The target is the BLUF domain of photoactivated adenylate cyclase subunit alpha from Euglena gracilis.

Target sequence: LITLTYISQAAHPMSRLDLASIQRIAFARNESSNITGSLLYVSGLFVQTLEGPKGAVVSLYLKIRQDKRHKDVVAVFMAPIDERVYGSPLDMT

Starting nanobody, numbered sequentially along the chain: QLQLVESGGGLVQAGGSMRLSCAASRNTENMITGWHRQAPGKQRELVAKIIAKYTIYADSVKGRFTISRDNTKNTVYLQMNSLKVEDTAVYYCAAFDLRYRRQYWGQGTQVTVSS

The predicted pose of the binder on its target:
Amino acid sequence: LITLTYISQAAHPMSRLDLASIQRIAFARNESSNITGSLLYVSGLFVQTLEGPKGAVVSLYLKIRQDKRHKDVVAVFMAPIDERVYGSPLDMT
Amino acid sequence: QLQLVESGGGLVQAGGSMRLSCAASRNTENMITGWHRQAPGKQRELVAKIIAKYTIYADSVKGRFTISRDNTKNTVYLQMNSLKVEDTAVYYCAAFDLRYRRQYWGQGTQVTVSS
């Protein structure tokens, strides 16, 4: 298992509907890939933590970097973990 | 556990400058760190924050205040220039741990700007 946290700049201000759509899609994607984590939207920035199998997390992160809804994606840390912190595919609270 | 200790506050004349420091008890590179302030009778408000390479400022301080970080000293700074009487407040250091989603606060330092 690994954890990976990245920060990115939203390509445009995100509405409540935009965030709800992102949440719904990301939840299903993470669940199918055995990934848990969180997503914050604050001050025009996305902050996401991904936890799961190394291959799945790295593969998903590479896809996330190409998403047009944000830019300037920077990984702020990545490390092996013994257990997950998040109990759901996506925590947005 | 994280402890935050502010320093550098005090009395300064309007138009003057002051630098606040916030020493953290351990590395905060994986956190959102910054400064909030609370004027008498008002709610606590964001002043500035830094996360990785990004800095965010309240509109009222843009161009006058600069946040910076020295990771070798586990210290976050707020350089305050062109100070106004309206900047008078208690300034709080803040850190938000991105992994555990935990908020930490310092005890605050008083900044008083006299005309």
């Amino acid at each position: 298992l690994i954890t990976l946290t990245y920060i990115s700049q939203a390509a445009h201000p995100m509405s409540r509907l935009d965030l709800a759509s992102i949440q719904r899609i990301a939840f299903a994607r993470n669940e199918s890939s055995n990934i848990t984590g969180s997503l914050l939207y604050v001050s025009g920035l996305f902050v996401q933590t991904l936890e799961g199998p190394k291959g799945a997390v790295v593969s998903l992160y590479l896809k996330i970097r190409q998403d047009k809804r944000h830019k300037d994606v920077v990984a702020v840390f990545m490390a092996p973990i013994d257990e997950r912190v998040y109990g759901s595919p996506l925590d947005m609270t | 556990q994280l402890q935050l200790v502010e320093s550098g506050g005090g009395l300064v004349q309007a138009g003057g400058s002051m630098r606040l420091s916030c020493a953290a008890s351990r590395n905060t590179e994986n956190m959102i760190t910054g400064w909030h302030r609370q004027a008498p009778g008002k709610q606590r408000e964001l002043v500035a924050k830094i996360i990785a390479k990004y800095t965010i400022y309240a509109d009222s301080v843009k161009g006058r205040f600069t946040i910076s970080r020295d990771n070798t000293k586990n210290t976050v700074y707020l350089q305050m220039n062109s100070l106004k009487v309206e900047d008078t407040a208690v300034y709080y250091c803040a850190a938000f741990d991105l992994r555990y989603r935990r908020q930490y606060w310092g005890q605050g330092t008083q900044v008083t700007v006299s005309s």

Every structure and outcome here is a computational prediction, not an assay result.

Q: What happens with I56→L, in the nanobody's CDR2?

A: The design is about level with the start, which remains the parent, the best design so far. The start has no reliably predicted binding position, and L56 only grazes target S43 and L45.

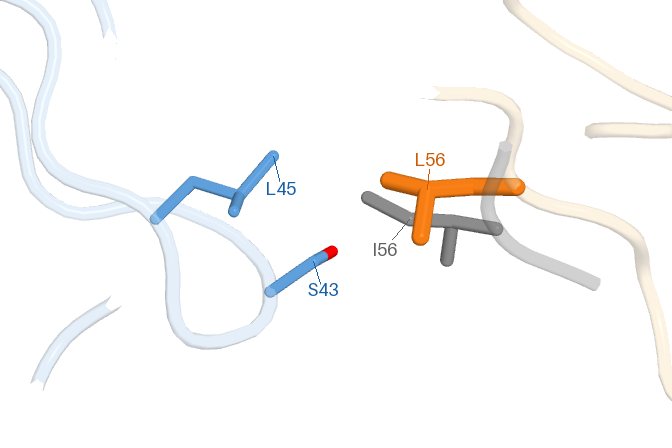
I56→L beside target S43 and L45, with the old side chain gray, the new one orange and target residues blue. Here and below, any dashes link polar atoms that lie close in one sampled model; the text counts only contacts that most of the models share.

Q: How does L98→M, in CDR3, compare?

A: The score is essentially unchanged, and the parent stays. The nanobody cannot be placed with confidence with either side chain, so there are no contacts to compare.

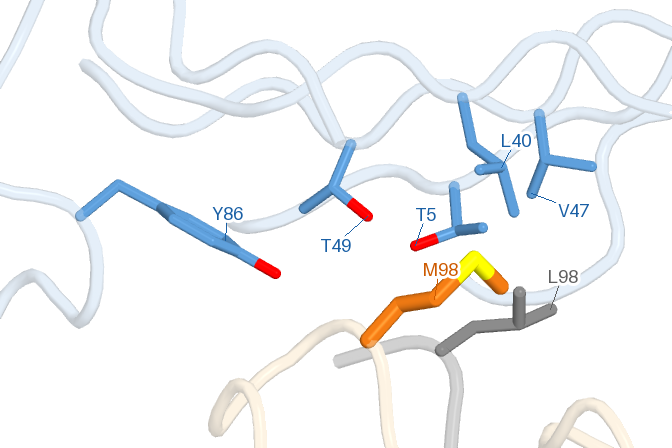
L98→M with target T5, V47 and Y86.

Q: What does Y54→F do in CDR2?

A: The modelled interface improves, and this design becomes the parent. Where the placement was uncertain, F54 now rests against target I7, Q9, L45 and D72. The replacement removes only a hydroxyl, which may be costly to bury beside the target's nonpolar I7 and L45.

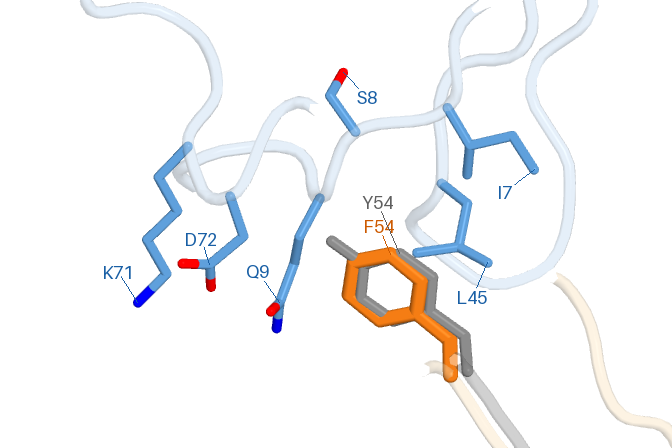
Y54→F with target I7, Q9, L45 and D72.

Q: And R99→L, in CDR3?

A: It is inferior by the score and is dropped. R99 lies against target T3 and V85, forms a salt bridge with E51 and makes a backbone hydrogen bond to Y86. With leucine, the placement becomes uncertain again, perhaps because the charge pairing is gone.

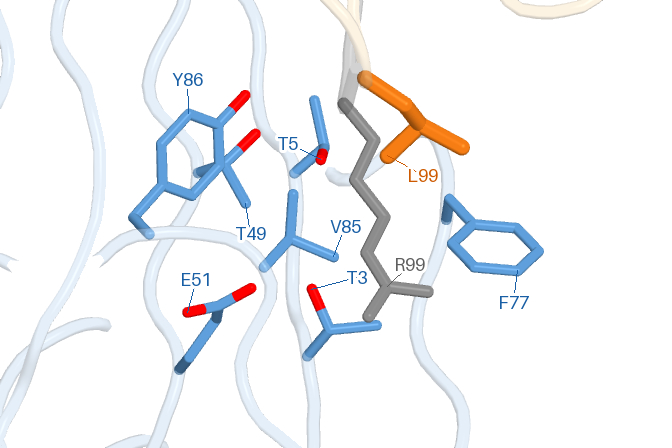
R99→L with target T3, E51, V85 and Y86.

Q: What follows from I32→F, in CDR1?

A: It is expected to enhance affinity and is carried forward. I32 only brushes target V42, whereas F32 packs against target L45. The larger ring probably reaches nonpolar surface that isoleucine cannot.

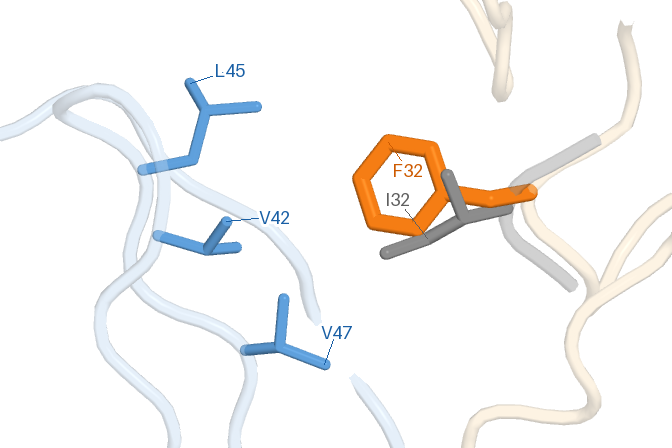
I32→F with target V42, L45 and V47.

Q: How does R101→T fare in CDR3?

A: The modelled interface deteriorates, so arginine stays. R101 hydrogen-bonds to target T93, including its backbone, while T101 merely skims target Y86, apparently too short to do the same job. Binder L98 gains a backbone hydrogen bond to target Y86, but binder F32, F54 and R99 lose packing on target L45, D72 and T3, respectively.

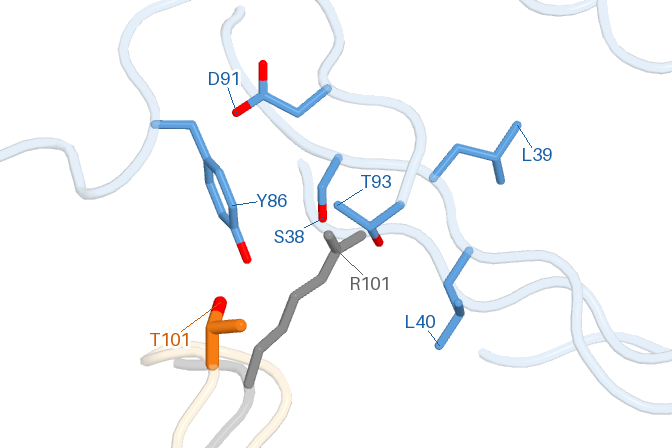
R101→T with target Y86, D91 and T93.

Q: What about A52→L, in CDR2?

A: This design is superior by the score and becomes the parent. Alanine hardly reaches target V74 and V76, while leucine settles against V74. The nanobody shifts, and its F32, F54 and L98 give up packing on target L45, D72 and V47, respectively. Better nonpolar coverage of the target strand may outweigh those losses.

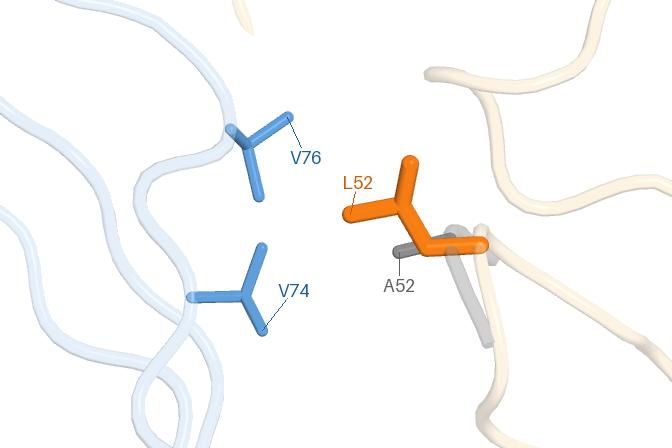
A52→L with target V74 and V76.

Q: What does I56→W bring to CDR2?

A: It is expected to reduce affinity greatly and is set aside. I56 lies against target S43 and L45, but tryptophan keeps only S43. The nanobody moves, and although CDR1 gains contacts, binder K53 loses its salt bridge to target D72 and binder F54 leaves target S8 and V74. The indole may be too bulky here.

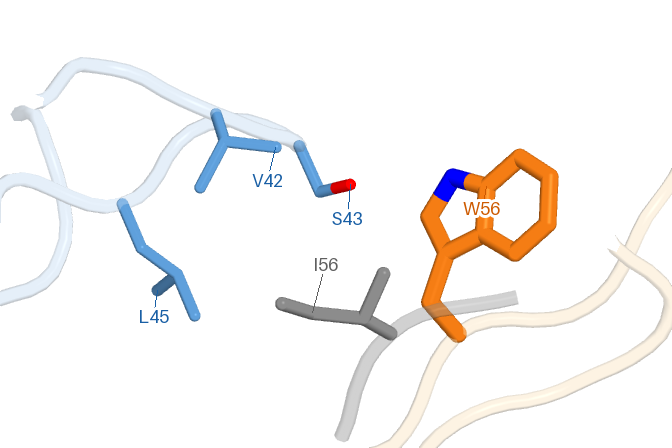
I56→W with target V42, S43 and L45.

Q: Suppose CDR2 takes F54→Q?

A: The modelled interface deteriorates sharply, and the parent stands. F54 sits against target I7, S8, L45 and V74, whereas glutamine holds no lasting contact. The nanobody shifts, gaining CDR1 contacts but losing those of its L52 with target V74 and its K53 with target D72. A polar amide seems poorly suited to this largely nonpolar patch.

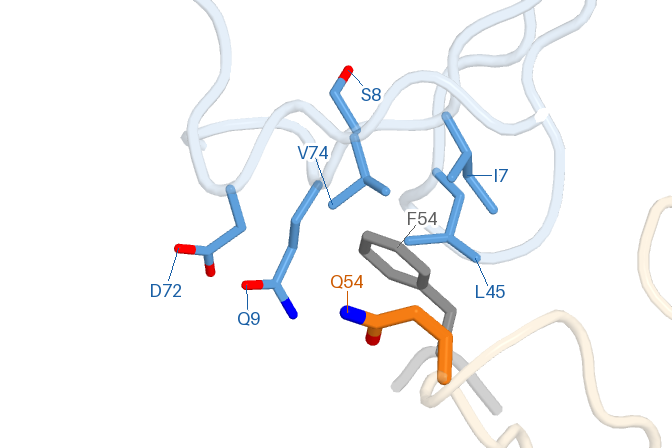
F54→Q with target I7, S8, L45 and V74.

Q: Where does L98→I, in CDR3, rank?

A: It is inferior to the parent by the score and is not kept. L98 only lightly touches target T5, V76 and F77, while I98 packs against target V47. However, CDR2 loses contacts with target S8, D72 and V74, so the local gain appears to carry a cost elsewhere.

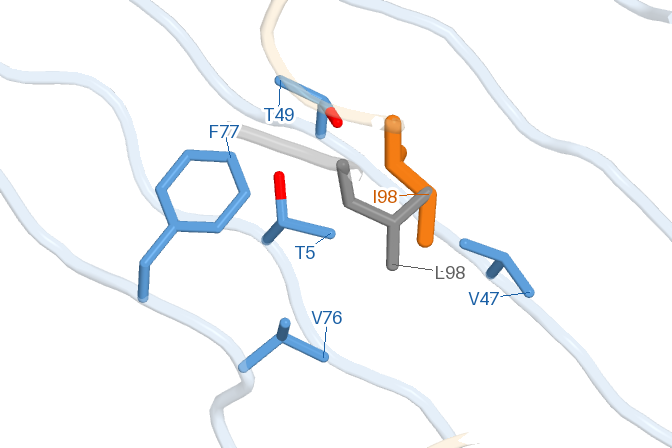
L98→I with target T5, V47, V76 and F77.

Q: What is the effect of F54→V in CDR2?

A: The design is far inferior by the score, so phenylalanine stays. Of the ring's target partners, I7, S8, L45 and V74, valine retains only L45. The nanobody shifts, with its F32 gaining contacts and its I51, L52 and K53 losing them. Being nonpolar is apparently not enough without the ring's reach.

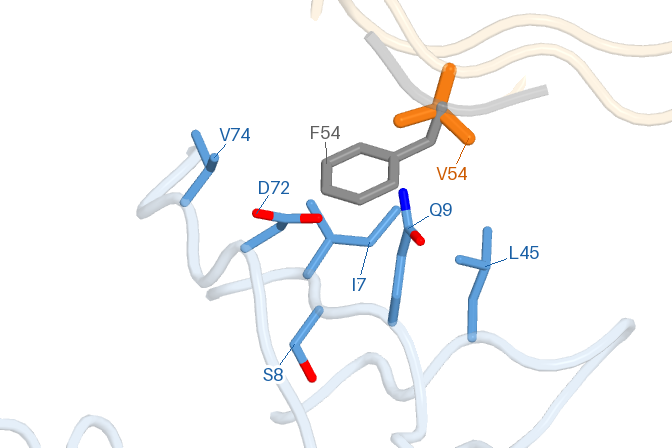
F54→V with target I7, S8, L45 and V74.

Q: And F54→H, at the same position?

A: A large reduction in affinity is expected, and the parent is unchanged. Histidine keeps target I7 and L45 but not S8 or V74. The nanobody moves, gaining contacts in the other loops while its L52, K53 and I56 lose some. This ring is probably too small or too polar to stand in for phenylalanine.

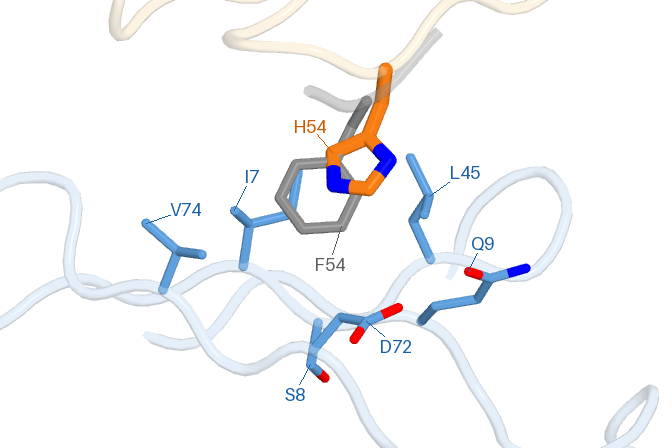
F54→H with target I7, S8, L45 and V74.

Q: How does M31→E, in CDR1, turn out?

A: It is inferior by the score, and methionine remains. Neither side chain touches the target steadily, and other binder residues even gain contacts, so the contacts do not explain this result.

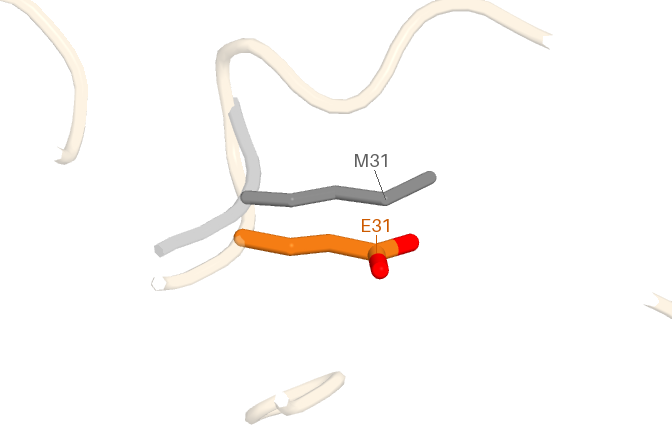
M31→E, with no target residue close enough to be drawn.

Q: What comes of N30→F, also in CDR1?

A: The modelled interface deteriorates greatly, and the replacement is dropped. Both side chains rest on target V76. CDR3 gains contacts, but binder F54 leaves target S8 and V74, and binder I56 leaves target L45. The ring finds no new partner, and its bulk may disturb how the loops sit.

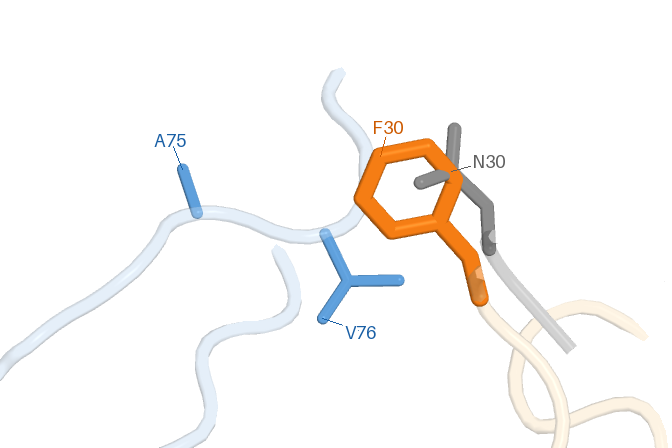
N30→F with target A75 and V76.

Q: What does L98→F do in CDR3?

A: It is expected to enhance affinity, and this design becomes the parent. Leucine only grazes target T5, V76 and F77, whereas F98 packs against T5, V47 and F77 and makes a backbone hydrogen bond to Y86. Binder R101 also gains packing on target V85 and Y86 and a salt bridge to D91. The ring plausibly fills the space over these strands better than leucine, isoleucine or methionine, offsetting lost CDR2 contacts with target S8, D72 and V74.

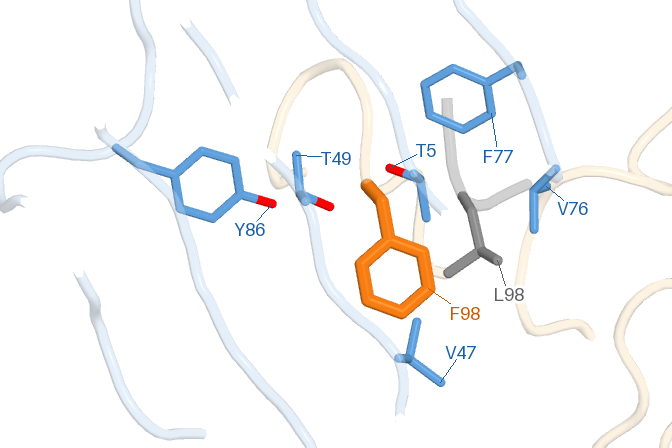
L98→F with target T5, V47, F77 and Y86.

Q: How does N30→Y, in CDR1, compare with this parent?

A: By the score it is far inferior, so asparagine stays. Both side chains contact target V76 and F77, but with tyrosine present, binder F98 trades target T5 and F77 for L40. As with phenylalanine at this position, a large ring seems to unsettle packing elsewhere.

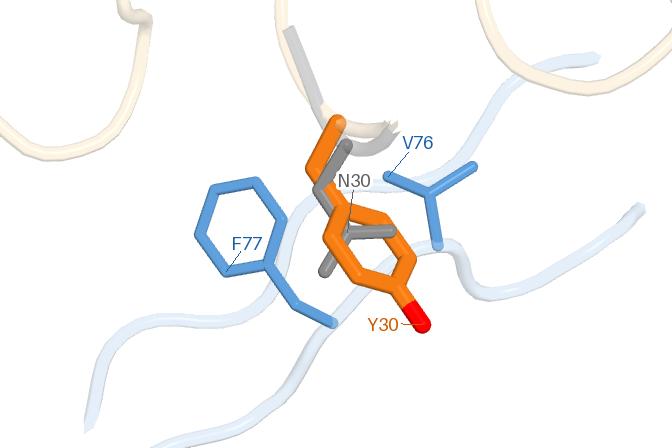
N30→Y with target V76 and F77.

Q: What about R101→H, in CDR3?

A: Affinity is expected to fall steeply, and the parent is kept. Histidine still lies against target V85 and Y86 and adds a hydrogen bond to Y86, but the salt bridge to D91 is gone. Despite some gains elsewhere, binder F98 also loses its packing on target F77 and its backbone hydrogen bond to Y86. Arginine's length and charge probably matter, since threonine cannot replace it either.

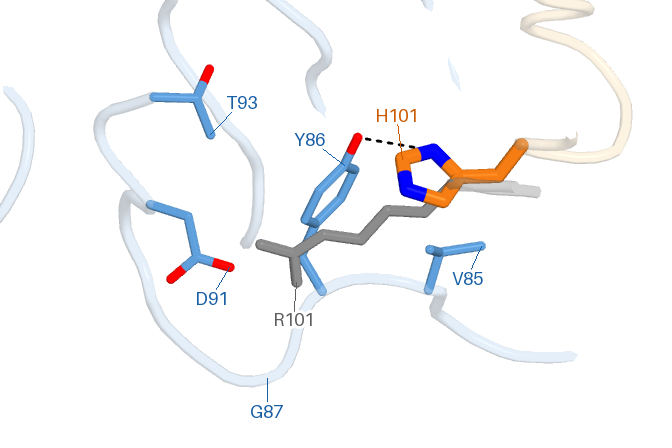
R101→H with target V85, Y86 and D91.

The best design overall carries I32→F, A52→L, Y54→F and L98→F. It is far superior to the start by the score, and its interface is predicted with confidence.

Its sequence: QLQLVESGGGLVQAGGSMRLSCAASRNTENMFTGWHRQAPGKQRELVAKIILKFTIYADSVKGRFTISRDNTKNTVYLQMNSLKVEDTAVYYCAAFDFRYRRQYWGQGTQVTVSS

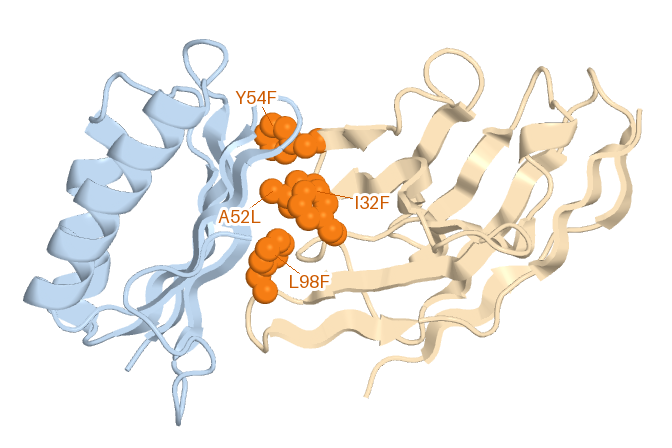
The whole final complex, with the target pale blue, the binder pale orange and the side chains that differ from the start as orange spheres.

The predictions favor a binder that covers this target's largely nonpolar strands with well-fitted hydrophobic side chains. Phenylalanine is preferred at binder position 54, against target I7 and L45; at 98, against T5, V47 and F77; and at 32, against V47. Aliphatic residues complete the surface, with binder I51 and L52 on target V76 and binder I56 on target V42 and S43.

They also favor keeping the small binder N30 beside target V76 and F77, along with the arginines at 99 and 101. In the final model, R99 rests on target F77 and hydrogen-bonds to the backbone of P80, while R101 lies along target V85 and Y86 and pairs with D91. The predictions argue against smaller or more polar residues at binder position 54, aromatic rings at 30, glutamate at 31, tryptophan at 56, isoleucine at 98, and shorter, uncharged side chains at 99 or 101.